# A nanobody against PemK, side chain by side chain

The starting design is a 116-residue nanobody that rests all three of its CDR loops on a largely hydrophobic face of PemK, a bacterial growth inhibitor. Every structure and binding effect here comes from computation, not experiment.

The PemK sequence: MVKPVAGEIVVIPFPRTDSGKRRPALVIADLPGEDLILCQITSRAHSDAFSVPLTSSDFERGQLPQPGFIRPQRLFSVEQHVILHSVGKVTTEKFDEVFKRVRELFVD

The starting nanobody: QLQLVESGGGLVQAGGSMRLSCAASGTGYPAYMGWHRQAPGKQRELVAKIVLGAPEYDDSVKGRFTISRDNTKNTVYLQMNSLKVEDTAVYYCAAAPISDLKKLYWGQGTQVTVSS

Co-folded model of the target and the binder:
């Protein structure tokens, strides 16, 4: 598998459960070596101010089975081998929107 | 817990150049690394930052300062060119881990003095 790049949506195993659950995530950054920074995607609507809607029009290629929400406040790192597969890539506009919200979460 | 070790700083003539560096160690990937400065009698202000590989600069330093990062060492650099007297300040390295985006860790600061 070629290492995913920023803007791709990938599927990973859910960290705290048995091997039966999988979740989509947005690649925020690819780091040197095997590491990636990911951002959680969920199908459940949330009332928080940070979640970013993800719809079919937000895909440059590929899709998710249903609309979702990108959660910029839910960042985590994984090694590339943890990724099961890629399901698509978001448009530059959507990625920039998400990335801006990630940057706004850091207090300086 | 992140620990920051700064180096660089000192006295430089206006128009000169200086490079600061700051290495982060400890637990958690430092998703934010940056530089702030505080002139006497003023509030600490952002100079430049890299968040997940994307640099951002205060308008007063654009075109003169360059922030860069070596992710294999978790080390951030600030290359300061065309220094002006108003750049005189204590410069602080700051970092935040991916696990707690609102928790900034700070270096001890280094004095940069630009003489005319």
């Amino acid at each position: 598998m070629v290492k995913p790049v920023a803007g791709e949506i990938v599927v990973i195993p859910f960290p705290r459960t048995d091997s039966g659950k999988r979740r989509p995530a947005l690649v925020i950054a690819d780091l040197p070596g095997e590491d990636l920074i990911l951002c959680q995607i969920t199908s459940r609507a949330h009332s928080d101010a940070f979640s970013v809607p993800l719809t079919s029009s937000d895909f440059e290629r590929g899709q998710l089975p249903q609309p979702g929400f990108i959660r910029p406040q839910r960042l985590f790192s994984v090694e590339q081998h943890v990724i099961l597969h890629s399901v698509g890539k978001v448009t530059t506009e959507k990625f920039d929107e998400v990335f801006k919200r990630v940057r706004e979460l850091f207090v300086d | 817990q992140l620990q920051l070790v700064e180096s660089g700083g000192g006295l430089v003539q206006a128009g000169g150049s200086m490079r600061l560096s700051c290495a982060a160690s400890g637990t958690g990937y430092p998703a934010y690394m940056g530089w702030h400065r505080q002139a006497p009698g003023k509030q600490r202000e952002l100079v430049a930052k890299i968040v997940l590989g994307a640099p951002e600069y205060d308008d007063s330093v654009k075109g003169r300062f360059t922030i860069s990062r070596d992710n294999t060492k978790n080390t951030v650099y600030l290359q300061m060119n065309s220094l002006k007297v108003e750049d005189t300040a204590v410069y602080y390295c700051a970092a935040a881990p991916i696990s707690d985006l609102k928790k900034l860790y700070w270096g001890q600061g280094t004095q940069v003095t630009v003489s005319s």

Numbering runs sequentially along each chain, with no antibody scheme. CDR1 lies against PemK's Leu31, Ile37 and Phe106. CDR2 meets the target helix carrying Phe99 and Arg103, and forms salt bridges to Arg103 and Asp108. CDR3 stretches from PemK's strand residues Leu75 and Phe76 to its tail, Phe106 through Asp108.

Each mutant alters the current lead, the best nanobody so far, which at first is the starting design.

## The loops against PemK's helix and strands

Does proline 55 to arginine, in CDR2, improve on the current lead's affinity? No, predicted affinity is poorer. Pro55 only grazes PemK's Arg103, and the mutant cannot be placed reliably. Losing proline's rigidity or adding positive charge near Arg103 could be responsible.

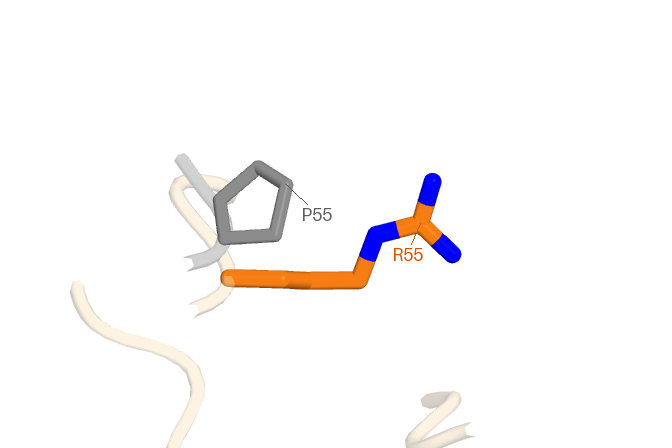
Proline 55 to arginine, with the old side chain gray and the new one orange; PemK residues, blue in close-ups, are too distant to appear here. Here and below, any dashes link polar atoms that lie close in one sampled model; only those that persist from model to model count as bonds in the text.

How does isoleucine 98 to valine, in CDR3, rank against the current lead? Level in predicted binding, so isoleucine stays. Ile98 touches PemK's Ile37, Leu75 and Phe76, while the shorter valine keeps only Leu75. A new backbone hydrogen bond between nanobody Leu101 and target Val107 may compensate.

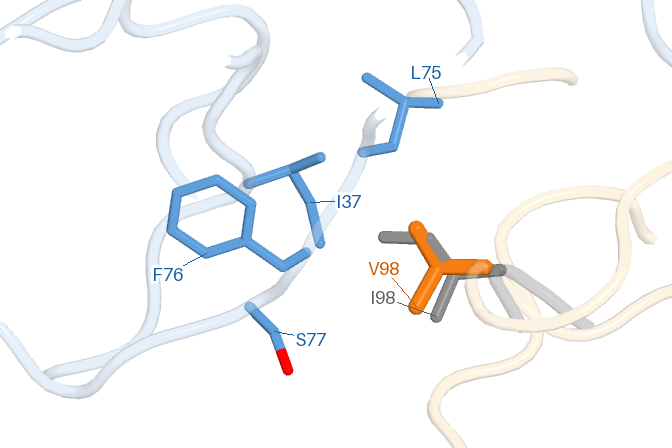
Isoleucine 98 to valine, beside PemK's Ile37, Leu75 and Phe76.

Would leucine 52 to tyrosine, in CDR2, make binding weaker or stronger? Far weaker, the prediction says. Leu52 nestles against PemK's Ile37 and Phe99, and the mutant has no dependable bound structure. A long ring with a polar tip probably overfills this greasy spot.

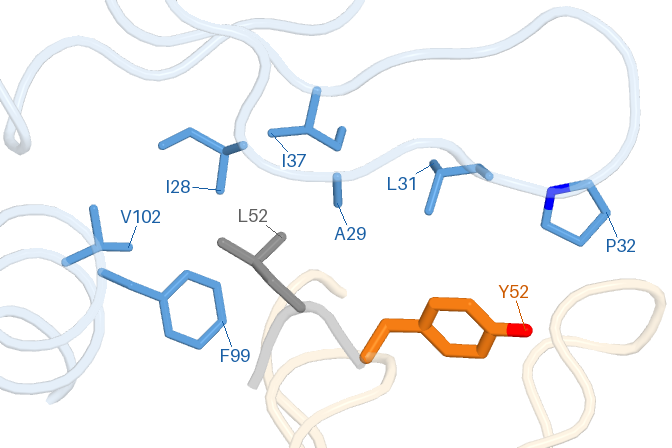
Leucine 52 to tyrosine, overlaid on the earlier pose near PemK's Ile37 and Phe99.

Does tyrosine 29 to arginine, in CDR1, weaken binding? Yes, it is predicted to. Tyr29 covers PemK's Leu31 and Ile37, hydrophobic strand residues that likely make poor partners for a charge. How the mutant sits is uncertain.

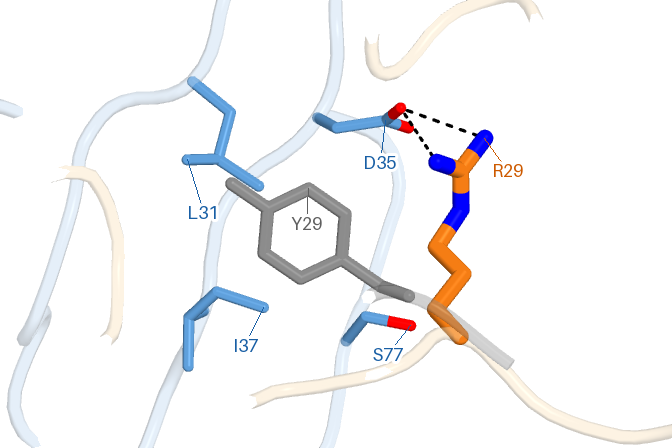
Tyrosine 29 to arginine, near PemK's Leu31, Asp35 and Ile37.

Does glycine 28 to serine, together with isoleucine 98 to valine, give better affinity? No, computed affinity falls, and no clear pose emerges. Gly28, in CDR1, has no lasting contact with PemK. Since the valine alone is roughly neutral, suspicion falls on the serine, which may restrict the loop's shape.

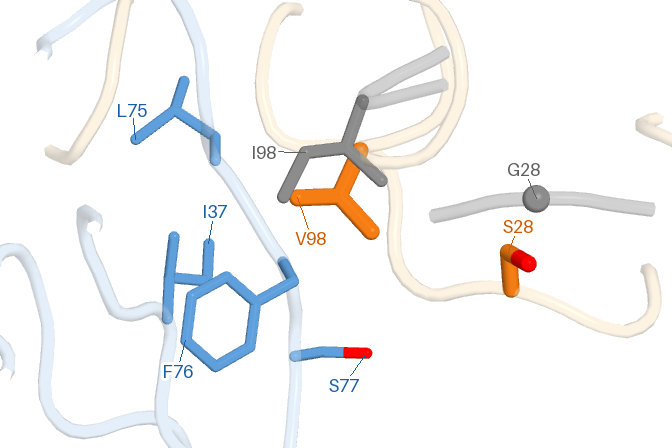
Glycine 28 to serine and isoleucine 98 to valine, with PemK's Ile37, Leu75 and Phe76.

Where does glutamate 56 to arginine, in CDR2, rank? Below the current lead in predicted binding. Glu56 forms a salt bridge with PemK's Arg103, so the swap presumably turns attraction into repulsion, though the mutant's pose is too uncertain to show it.

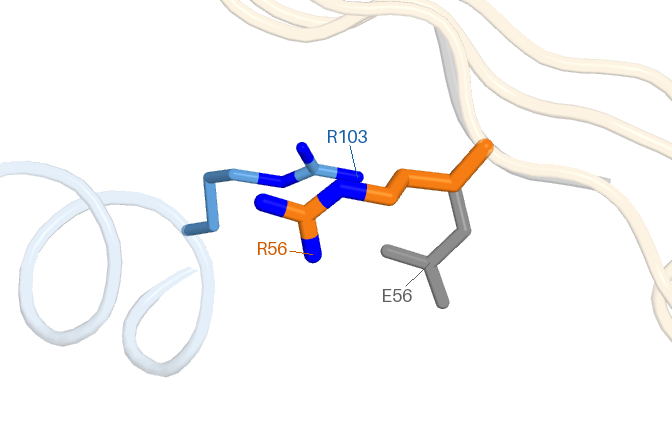
Glutamate 56 to arginine, overlaid on the earlier pose beside PemK's Arg103.

Would tyrosine 29 to phenylalanine loosen binding or tighten it? Probably neither: the predictions are roughly equal, and tyrosine stays. Without its hydroxyl, the ring still touches PemK's Leu31 but loses Ile37, suggesting that the ring itself does most of the work.

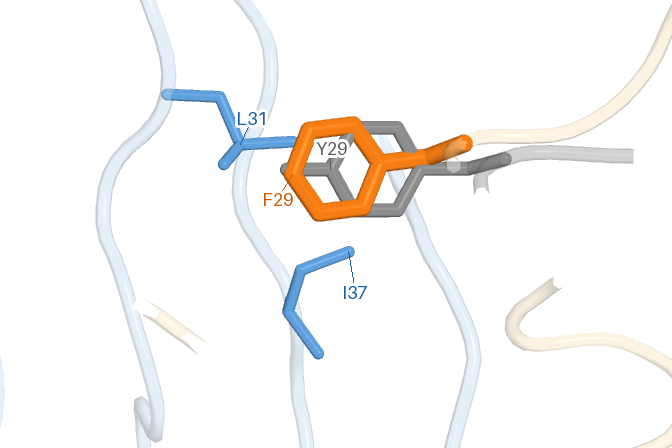
Tyrosine 29 to phenylalanine, beside PemK's Leu31 and Ile37.

## Around PemK's tail

Does leucine 104 to arginine, in CDR3, weaken binding? No, it strengthens predicted binding, and this mutant becomes the current lead. Leucine merely leans on PemK's Asp108, whereas arginine donates a hydrogen bond to the backbone of Val107. The nanobody's Tyr32, Leu46 and Lys49 also gain contacts with Asp108. A positive side chain plausibly suits this acidic tail.

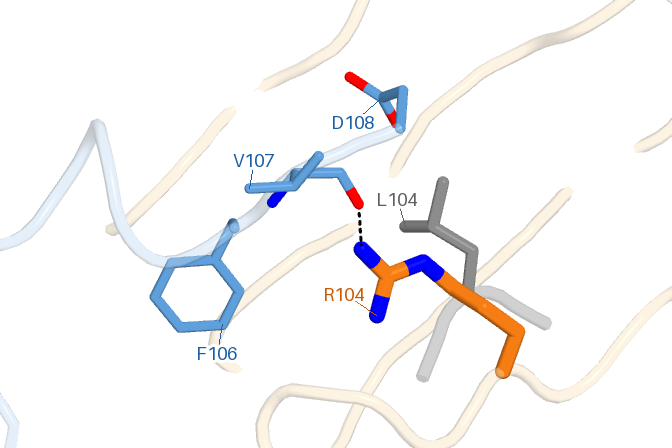
Leucine 104 to arginine, beside PemK's Phe106, Val107 and Asp108.

Does pairing tyrosine 32 to leucine with lysine 49 to arginine raise affinity? No, predicted affinity drops. CDR1's Tyr32 touches PemK's Phe106 and hydrogen-bonds to Asp108, while CDR2's Lys49 bonds to the Phe106 backbone and pairs with Asp108's charge. The mutant lacks a trustworthy pose. This network is probably disturbed, but neither mutation can be singled out.

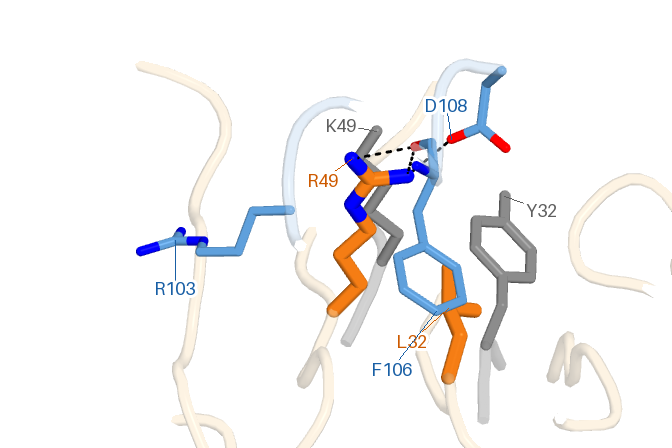
Tyrosine 32 to leucine and lysine 49 to arginine, with PemK's Arg103, Phe106 and Asp108.

How does alanine 96 to valine plus isoleucine 98 to valine rank? Above the current lead in computed binding, so both CDR3 mutations carry forward. Ala96 has no steady contact in the lead, but Val96 reaches PemK's Phe106, while Val98 keeps Ile37 and Leu75 and gives up Phe76. The added bulk at 96 may be what helps, although it is never tested alone.

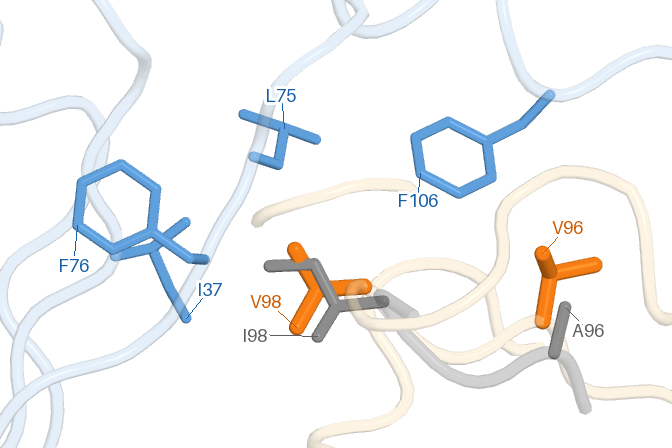
Alanine 96 and isoleucine 98 to valine, with PemK's Ile37, Leu75 and Phe106.

Would arginine 104 to lysine make binding weaker or stronger? Probably neither; modelled binding is about equal, and arginine stays. Both hydrogen-bond to the backbone of PemK's Val107, and lysine also reaches that of Asp108. Either positive donor seems to serve.

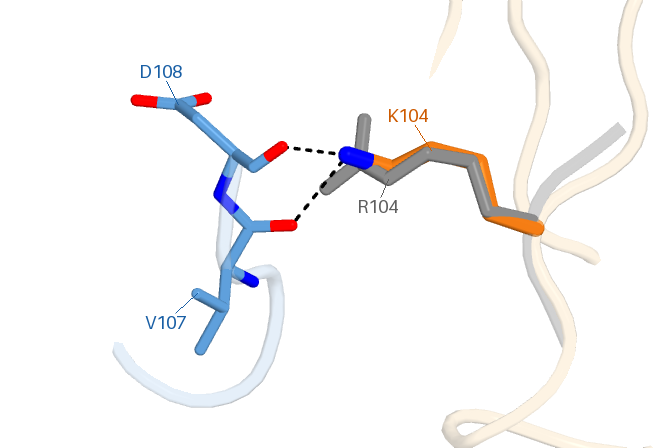
Arginine 104 to lysine, beside PemK's Val107 and Asp108.

## CDR2 along the helix

Does glycine 53 to threonine weaken binding? No, predicted binding strengthens, and threonine joins the current lead. Glycine makes no consistent contact, and threonine only brushes PemK's Phe99. The benefit may be indirect: nanobody Ala54 regains contact with Phe99 and Arg104 forms a salt bridge to target Asp108, although Leu101 loses target Leu105.

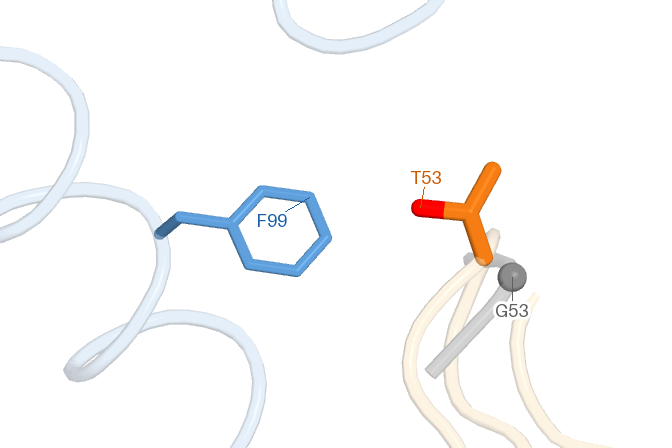
Glycine 53 to threonine, beside PemK's Phe99.

Does glutamate 56 to arginine give better affinity in this newer background? No, computed affinity is poorer again. This time the model shows two positive charges close together, nanobody Arg56 and PemK's Arg103, in place of a salt bridge. Contacts with the target's tail slip too, including the salt bridge from nanobody Arg104.

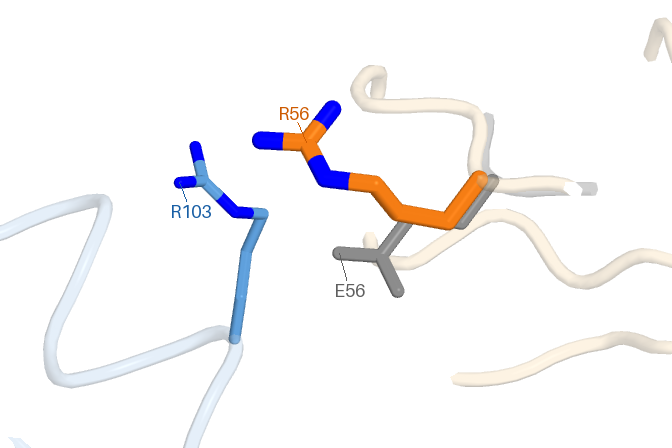
Glutamate 56 to arginine, beside PemK's Arg103.

Where does threonine 53 to tyrosine rank? Above the current lead in predicted binding, so it takes over. Tyrosine rests against PemK's Phe99, which threonine hardly reaches. Contact between the aromatic rings likely outweighs nanobody Ala54's lost contact with target Arg103.

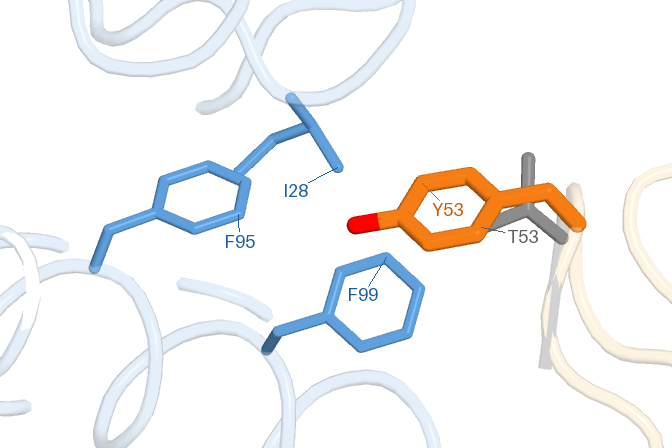
Threonine 53 to tyrosine, near PemK's Ile28, Phe95 and Phe99.

Would alanine 54 to glutamate loosen binding or tighten it? Most likely loosen it, according to the model. Glutamate keeps alanine's contact with PemK's Phe99 and adds Arg103, but forms no salt bridge, and nanobody Tyr32 loses its packing against target Asp108. An unpaired charge beside a hydrophobic ring may cost more than the new contact returns.

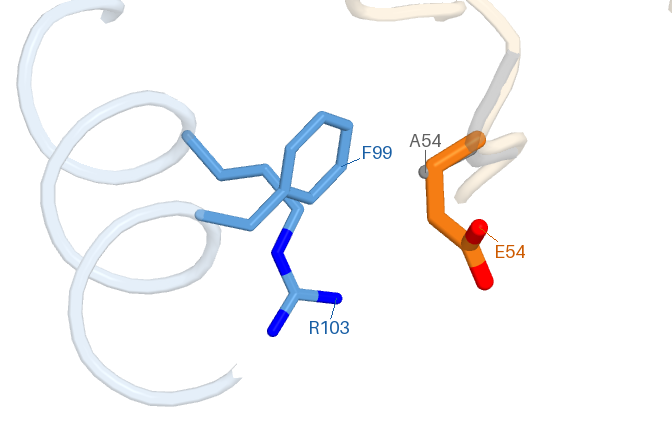
Alanine 54 to glutamate, beside PemK's Phe99 and Arg103.

## Across the hydrophobic face

Does tyrosine 29 to threonine weaken binding? Yes, in the prediction it does. The tyrosine ring lies on PemK's Leu31 and Ile37, while threonine only skims these and Ser77. It seems too short to cover the patch, and a new contact between nanobody Tyr53 and target Ala29 does not make up the difference.

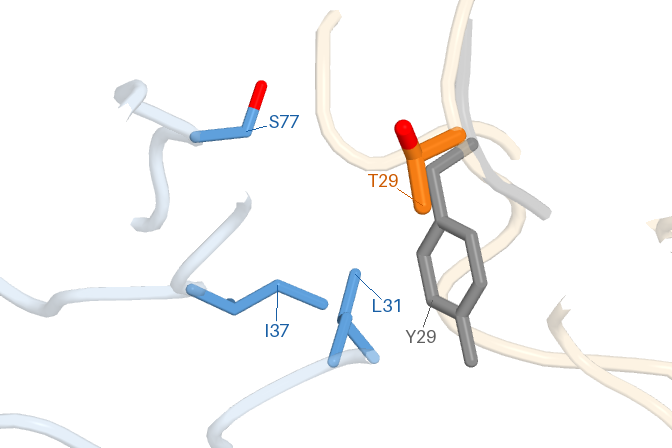
Tyrosine 29 to threonine, near PemK's Leu31, Ile37 and Ser77.

Does valine 98 to tryptophan improve affinity? No, predicted affinity is far poorer. Val98 fits against PemK's Leu75 and Phe76, and the mutant finds no convincing placement. A site that accepts valine or isoleucine probably has no room for a double ring.

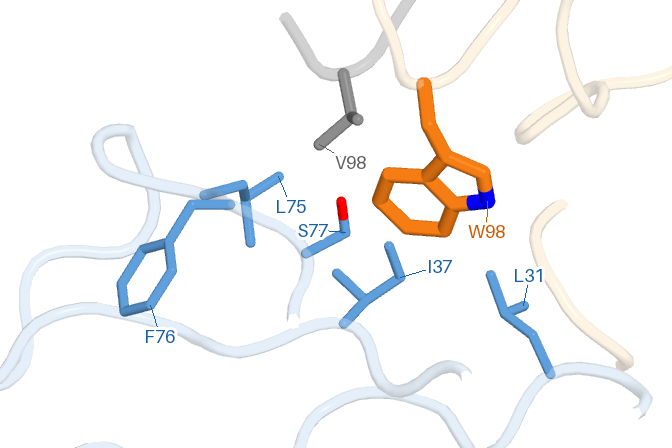
Valine 98 to tryptophan, among PemK's Ile37, Leu75 and Phe76.

How does alanine 31 to valine, in CDR1, rank? Above the current lead in computed binding, and it is kept. Both side chains touch PemK's Phe106, so the contacts alone do not explain the gain. Valine may simply fill the space more snugly.

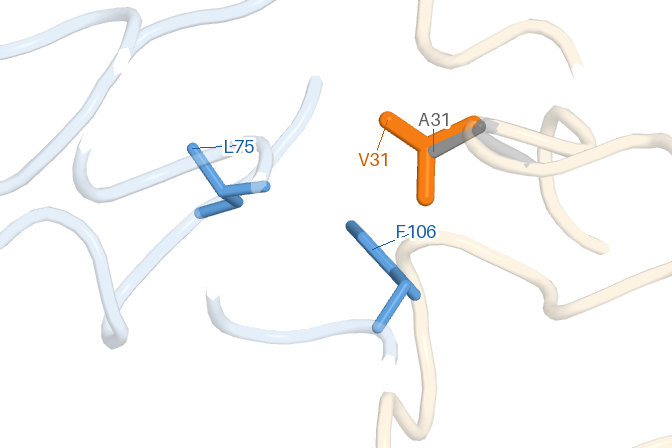
Alanine 31 to valine, beside PemK's Leu75 and Phe106.

Would tyrosine 53 to tryptophan make binding weaker or stronger? Probably neither; the two are predicted to bind about equally, so tyrosine stays. Tryptophan gives up PemK's Phe99 without finding another steady partner, which leaves the tie unexplained.

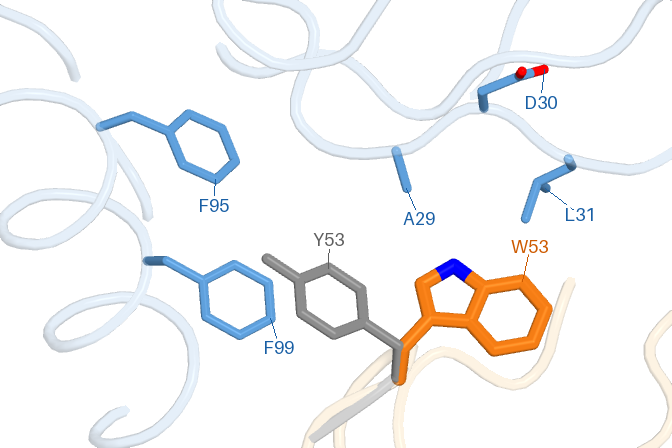
Tyrosine 53 to tryptophan, near PemK's Ala29, Phe95 and Phe99.

## The whole interface

The best design carries Val31, Tyr53, Val96, Val98 and Arg104, and is predicted to bind far better than the start, with a confidently modelled interface.

Its sequence: QLQLVESGGGLVQAGGSMRLSCAASGTGYPVYMGWHRQAPGKQRELVAKIVLYAPEYDDSVKGRFTISRDNTKNTVYLQMNSLKVEDTAVYYCAAVPVSDLKKRYWGQGTQVTVSS

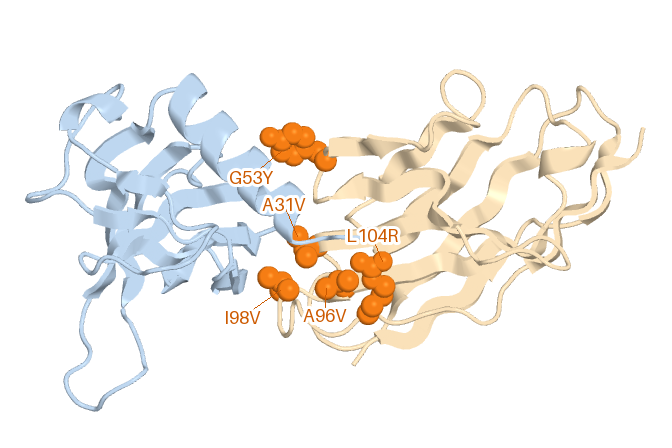
The final complex, with PemK pale blue, the nanobody pale orange and side chains that differ from the start as orange spheres.

The predictions favor a binder that covers PemK's hydrophobic face with side chains of matching size. Over the target's strands, that means an aromatic ring at nanobody position 29 and a compact branched residue at 98. Against the helix, it means Leu52 and an aromatic residue at 53 near target Phe99. Nanobody Val31, Val96 and Leu101 gather around target Phe106.

At PemK's acidic tail, the predictions favor hydrogen-bond donors and positive charge: nanobody Tyr32, Lys49, and arginine or lysine at 104. Glutamate is preferred to arginine at 56, although its salt bridge is absent from the final model.

The nanobody changes they disfavor are large rings at 52 and 98 above all, then arginine at 55 or 56 near target Arg103, glutamate at 54, and a charged or short polar side chain at 29.